# Nanobody replacements against a phage protein

The target is a phage protein from a Gammaproteobacteria bacterium.

Target sequence: MKYTFKAIKYSRNVNLFENSYSDHEAAMQAAFAYVDLYVDNNKAIEELVKTAIKGGTDTSLSFTHDDTTFIIEPENNLQ

Starting nanobody, numbered sequentially rather than by an antibody scheme: EVQLVESGGGVVQPGGSLRLSCVASRITYIIGAMAWYRQTPGNQRDWLATISRRGLTMYADSVKGRFTVSRDNAKNTVYLQMNSLRPEDTALYYCRDPLNQYWGQGTLVTVSS

Predicted complex (target, then binder):
């Protein structure tokens, strides 16, 4: 099942980043790398890690830092 | 085009240690977060460890306490230190840039007596 990682700035109605990944773990790694690279804030990285640990095997997650929302969700693929 | 290059694989006895390295082929490519995976024939690649640009680390349960990921930003290099190796650690080891989805070609680790 493929997963999408998005970074969305709702105040400006723009997708800052979006890509498709082969599984949940790959999407989580991409989100981690994006937040680490583009959001220079240790608290945002810590919040992503806490969300990942809390979610465990959860197939979807989202969190918001400043006015940017980070979303990992399964793609609606016909099976 | 960016190529990731793994090195440091080889043959080692059980209980032994190896250190793998991952570098980018282009000097202008600055390594961000990097992940290590391994793959055995007929199986999916298994995630092992990730290190952020700032040095925050995560590990799969199967390797916690035995493997350590680290980085040297001056050399634009990420490392995987593997200790207490077991025959089941025999695999092709890859580094990956998870954001840009680059893979290396892999370096073979064989653990046998």
């Amino acid at each position: 099942m493929k997963y999408t990682f998005k970074a969305i700035k709702y105040s400006r109605n723009v997708n800052l980043f979006e890509n498709s990944y082969s599984d949940h773990e790959a999407a989580m790694q991409a989100a981690f790398a994006y937040v680490d690279l583009y959001v220079d804030n240790n608290k945002a990285i810590e919040e992503l890690v806490k969300t990942a640990i809390k979610g465990g095997t959860d197939t979807s997650l989202s969190f918001t830092h400043d006015d940017t929302t980070f979303i990992i969700e399964p793609e609606n693929n016909l099976q | 085009e960016v190529q990731l290059v793994e090195s440091g694989g080889g043959v080692v006895q059980p209980g032994g240690s190896l250190r793998l390295s991952c570098v980018a082929s282009r000097i202008t490519y600055i390594i961000g977060a990097m992940a290590w995976y391994r793959q055995t024939p007929g199986n999916q690649r298994d995630w092992l460890a990730t290190i952020s640009r700032r040095g925050l680390t995560m590990y799969a349960d199967s390797v916690k306490g035995r493997f350590t990921v680290s980085r040297d930003n001056a050399k634009n290099t990420v490392y995987l230190q593997m200790n207490s190796l077991r025959p089941e650690d025999t695999a092709l080891y890859y580094c990956r840039d998870p954001l840009n989805q680059y893979w290396g070609q892999g370096t073979l680790v064989t653990v046998s007596s």

All structures and outcomes described here are unverified predictions from a structural model, not measurements.

## CDR2 and CDR3 along the target helix

With T50F+R54K+L99G, the binder is expected to bind less tightly. In the starting design, Thr50 hydrogen-bonds to target Gln29, Arg54 forms salt bridges with target Asp36 and Asp40, and Leu99 rests against target Phe17, Ala30 and Tyr34. The variant has no reliable pose, and the three replacements cannot be judged separately.

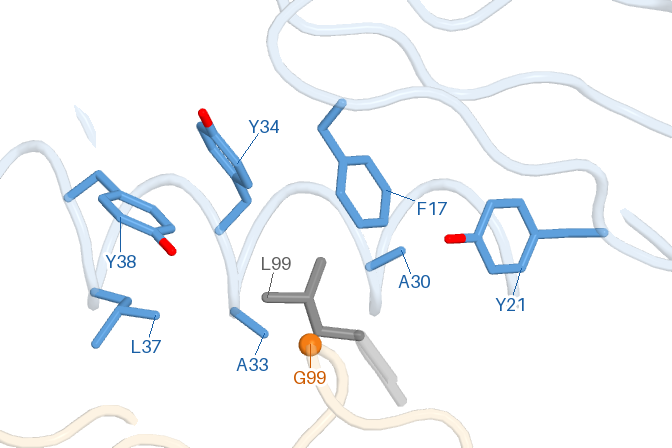
L99G near target Phe17, Ala30 and Tyr34, with the old side chain in gray, the new one in orange and target residues in blue. Dashes in these pictures mark polar contacts in a single prediction; the description keeps to bonds found in a majority of the models.

Introduced alone into the starting design, L99F lowers the predicted affinity. The model no longer places the binder with confidence. The rigid ring may fit less easily than leucine among target Phe17, Ala30 and Tyr34.

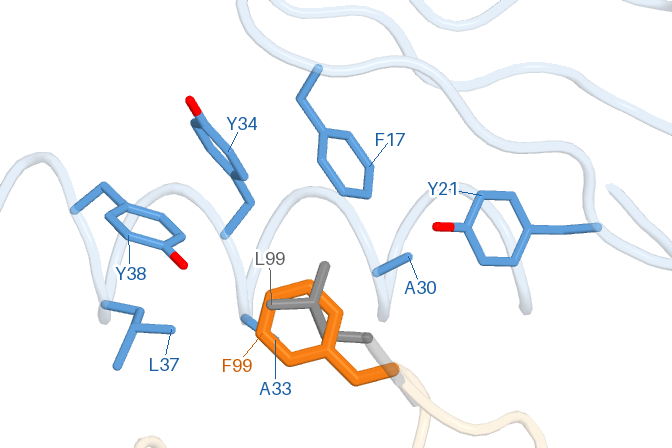
L99F near target Phe17, Ala30 and Tyr34.

The binder carrying S52G is predicted to outperform the starting design, and it becomes the running best. Ser52 lies against target Phe32 and Asp36, whereas glycine only grazes them, and binder Ala33 now reaches Phe32. Removing the side chain may let the loop settle more comfortably against the helix.

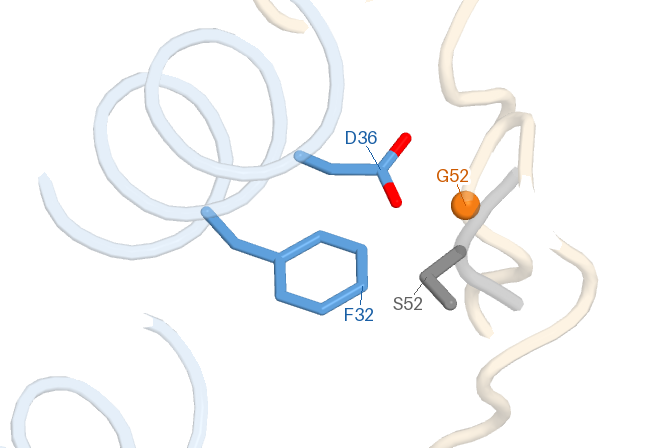
S52G beside target Phe32 and Asp36.

## Contacts around target Phe32 and Tyr34

A33S+R53V+L99M makes predicted binding weaker. In CDR1, Ser33 trades alanine's contact with target Phe32 for a hydrogen bond to target Asp36. Val53 keeps the backbone bond to Asp36. Met99 adds contact with target Ala33 but lacks the backbone hydrogen bond that Leu99 makes to target Tyr21 in the running best. Either loss could contribute.

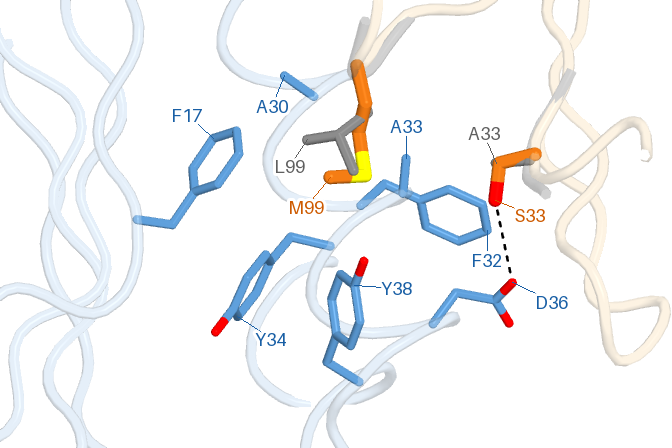
L99M and A33S with target Phe17, Phe32, Tyr34 and Asp36.

With L99F, now on the Gly52 background, the binder is expected to bind less tightly. The ring keeps target Phe17 and Tyr34 and shifts from target Ala30 to Ala33. The backbone bond to target Tyr21 disappears, as does the bond from binder Gln101 to the backbone of target Ser20. Here the ring seems to pull CDR3 away from the target strand.

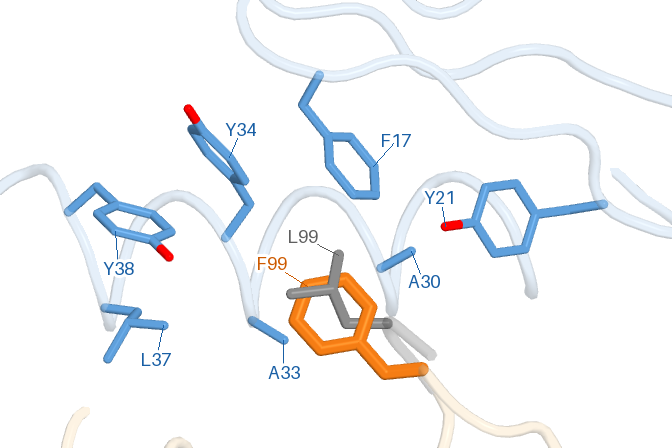
L99F among target Phe17, Tyr21, Ala33 and Tyr34.

Introduced into the running best, T50F compromises the predicted affinity. Phenylalanine contacts target Gln29 and Phe32 but cannot reproduce threonine's hydrogen bond to Gln29. Binder Arg54 gains a backbone bond to target Asp36, but binder Ala33 loses Phe32 and framework Tyr37 loses its hydrogen bond and packing with target Glu25. The bulky ring probably disturbs the surrounding fit.

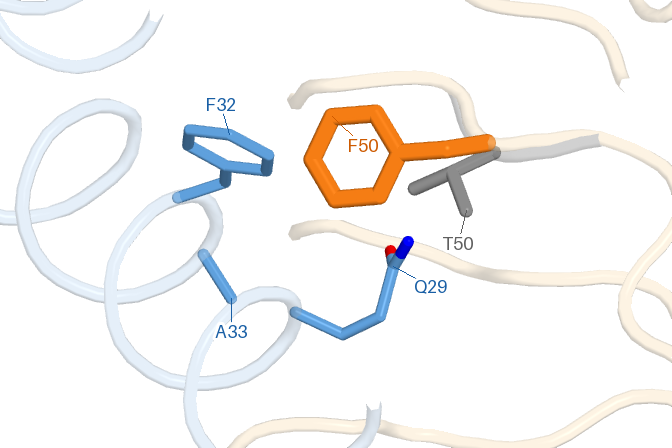
T50F beside target Gln29 and Phe32.

The binder carrying G52V+R54Y is predicted to underperform the running best. Val52 presses on target Asp36, while Tyr54 lies against target Asn42 and Ile45, giving up arginine's salt bridges to Asp36 and Asp40. Binder Arg53 takes over the bridge to Asp40, but binder Ala33 and Thr50 lose target Phe32, and Leu56 loses Ile45. Both crowding and the removal of charge beside an acidic patch are plausible causes.

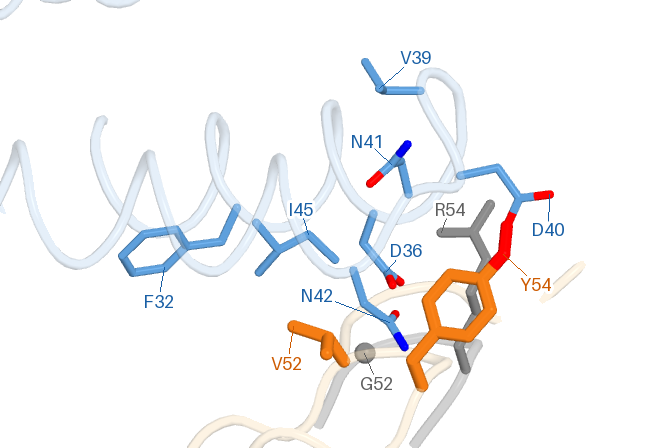
R54Y and G52V near target Asp36, Asp40, Asn42 and Ile45.

## CDR3 beside target Gln29

P98L+L99F makes predicted binding weaker. Pro98 normally sits against target Gln29, and the variant has no dependable pose. Replacing proline may loosen the loop, but L99F is already unfavorable alone on this background.

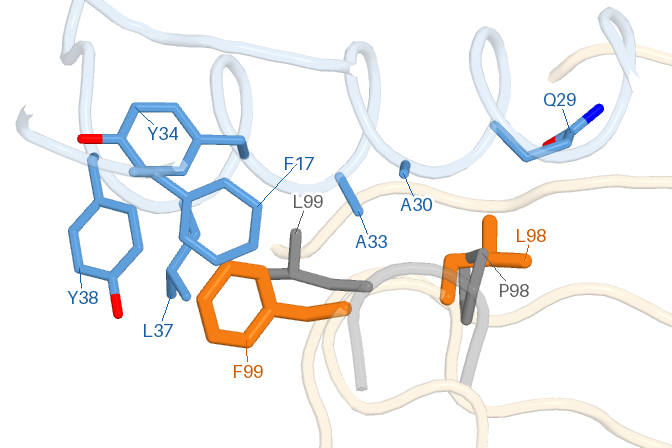
L99F and P98L laid onto the earlier design's pose, near target Phe17, Gln29 and Tyr34.

With R53E+R96K+P98F, the binder is expected to bind far less tightly, and its placement becomes uncertain. Glu53 puts a negative charge where arginine's backbone bonds to target Asp36, and Phe98 adds bulk beside target Gln29. Arg96 makes only marginal contact with target Ala26. Repulsion or crowding could be responsible.

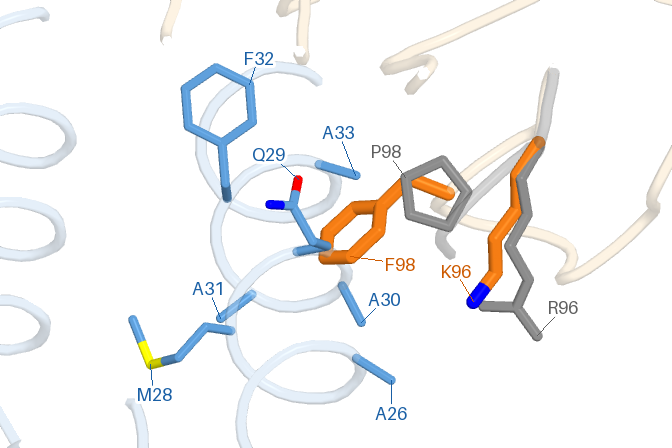
P98F and R96K laid onto the earlier design's pose, near target Ala26, Gln29 and Ala33.

## CDR2 and the acidic patch

Introduced into the binder, I51W+L56R greatly improves the predicted affinity, and both replacements are carried forward. Leu56 touches only target Phe32 and Ile45. Arg56 keeps both, forms salt bridges with target Asp36 and Asp40, bonds to Asp36 through its backbone, contacts target Asn41 and hydrogen-bonds to target Asn42. Arginine suits such a site because it combines a nonpolar stem with a charged tip.

Ile51 only brushes Phe32, and Trp51 makes no lasting target contact. Elsewhere, binder Ala33 loses Phe32, framework Trp47 gains a hydrogen bond to target Gln29, and binder Arg54 engages Asp36 more closely.

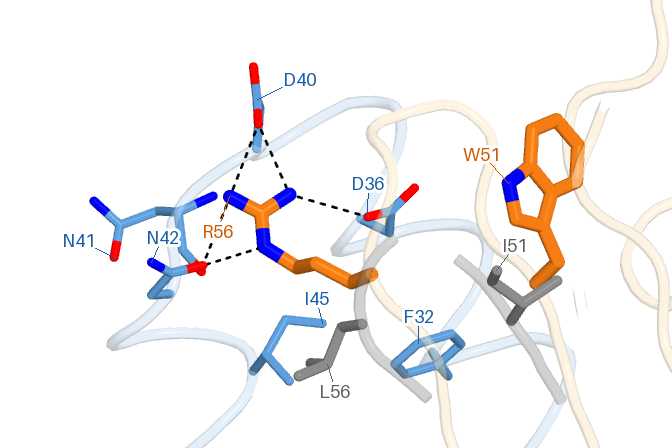
L56R and I51W with target Phe32, Asp36, Asp40, Asn42 and Ile45.

The binder carrying R56I is predicted to fall far short of the new running best. Isoleucine retains target Phe32 and Ile45 but loses the salt bridges and hydrogen bonds, and binder Arg54 loses contact with target Leu37. Because Trp51 is still present, this trial isolates the value of Arg56 and suggests that nonpolar packing alone cannot match it.

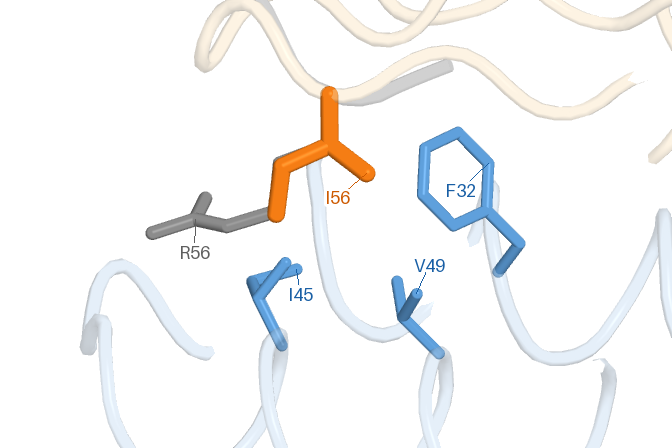
R56I near target Phe32 and Ile45, with the old binder laid onto the new pose.

T50N+R53L+M58Y makes predicted binding much weaker. The replacements alter Thr50, which bonds to target Gln29, Arg53, which lies against target Leu37, and Met58, which rests on target Phe32. No trustworthy pose emerges, so the contacts do not reveal which matters most.

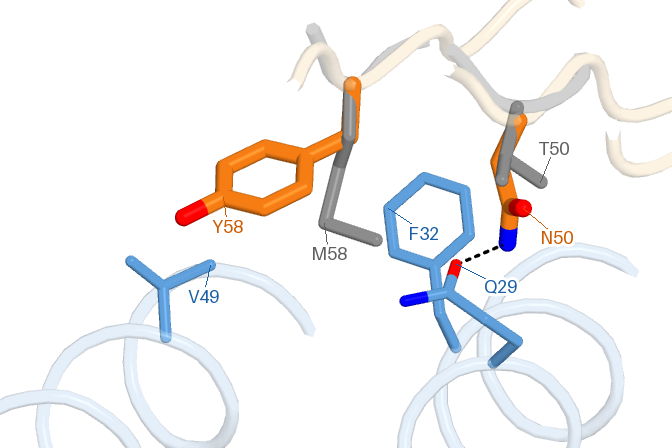
T50N and M58Y near target Gln29 and Phe32.

## The CDR loops at the helix and strand

With M34V+L99F+Q101M, the binder is expected to bind more tightly, and this variant becomes the running best. Relative to leucine, Phe99 keeps target Phe17, Ala33 and Tyr34, exchanges target Ala30 for Leu37, and adds backbone hydrogen bonds to target Asn19 and Tyr21. Met101 gives up glutamine's bond to target Ser20 but lies against Tyr21 and Ala26. Binder Pro98 gains target Ala33, while binder position 34 has no persistent target contact before or after.

L99F alone is unfavorable on both earlier backgrounds. Its accompanying replacements or the altered CDR2 may help accommodate the ring, and none of the three can take sole credit.

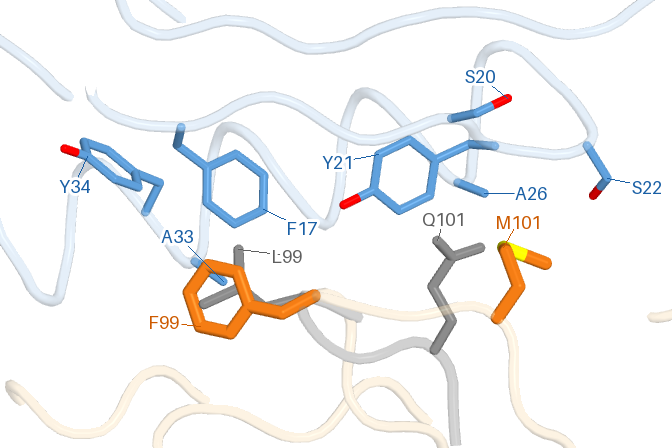
L99F and Q101M with target Phe17, Tyr21, Ala26 and Tyr34.

Introduced into the binder, G32N+G52R+F99I severely compromises the predicted affinity and leaves the pose unresolved. Gly32 and Gly52 only skim target Leu37 and the Phe32/Asp36 surface, respectively, and may leave little room for side chains. Ile99 also removes the ring that lies against target Phe17 and Tyr34. The effects cannot be separated.

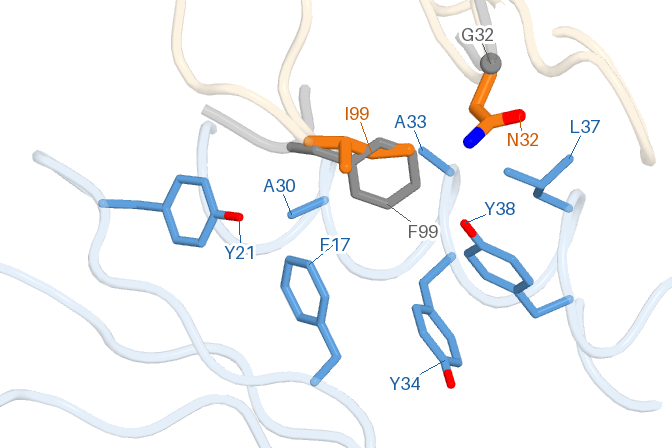
F99I and G32N laid onto the earlier design's pose, near target Phe17, Tyr34 and Leu37.

The binder carrying R96K+P98Y is predicted to perform far worse than the running best, with no convincing pose. Arg96 scarcely reaches target Ala26 and Gln29, whereas Pro98 sits directly against target Gln29 and Ala33. A large ring at this position is the likelier cause, although Lys96 could also alter the loop.

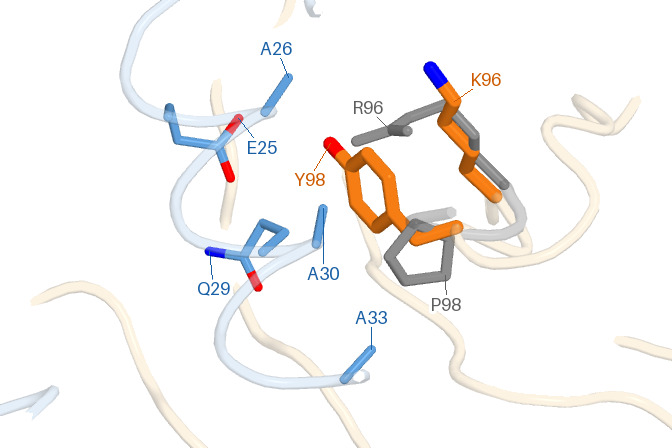
P98Y and R96K near target Ala26, Gln29 and Ala33.

M58F+P98R makes predicted binding much weaker, again without a settled pose. Phe58 replaces a flexible side chain on target Phe32, and Arg98 puts a long, charged one beside target Gln29 and Ala33. Every variant lacking Pro98 fares poorly, which suggests a need for its compact, rigid shape, but none changes it alone.

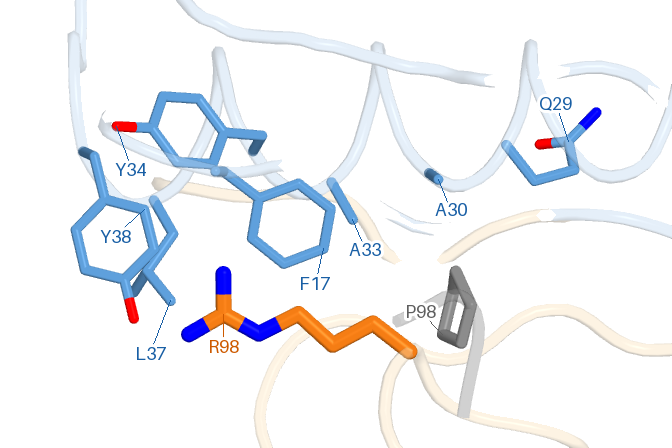
P98R laid onto the earlier design's pose, near target Gln29, Ala30 and Ala33.

## The complete interface

The best design carries M34V+I51W+S52G+L56R+L99F+Q101M. It has a confidently modelled interface and is predicted to bind far better than the starting nanobody.

Final sequence: EVQLVESGGGVVQPGGSLRLSCVASRITYIIGAVAWYRQTPGNQRDWLATWGRRGRTMYADSVKGRFTVSRDNAKNTVYLQMNSLRPEDTALYYCRDPFNMYWGQGTLVTVSS

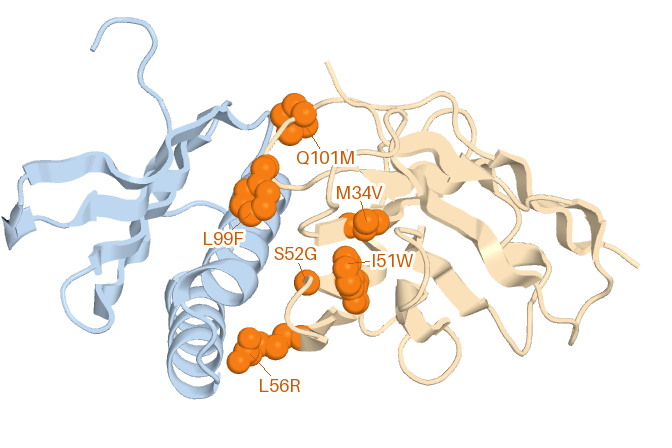
The whole final complex, with the target in pale blue, the binder in pale orange and side chains that differ from the start as orange spheres.

The predictions favor positive charge facing target Asp36 and Asp40. Binder Arg56 has the clearest support, bridging both while packing against target Phe32 and Ile45, and Arg53 and Arg54 add contacts alongside it. Along the helix, the favored binder residues are compact: glycine at 52, threonine at 50 for its bond to target Gln29, and probably proline at 98. Framework Tyr37 and Trp47 hold target Glu25 and Gln29, while binder Met58 covers Phe32.

At binder position 99, the predictions favor a hydrophobic side chain against target Phe17 and Tyr34, with backbone bonding to the target strand. Phenylalanine is favored only in the later design, where Val34 and Met101 accompany it. Changes to avoid are a nonpolar residue at 56, an aromatic ring at 50 and, on the weaker evidence of combined replacements, bulk at 52 or 98 and loss of positive charge at 53 or 54.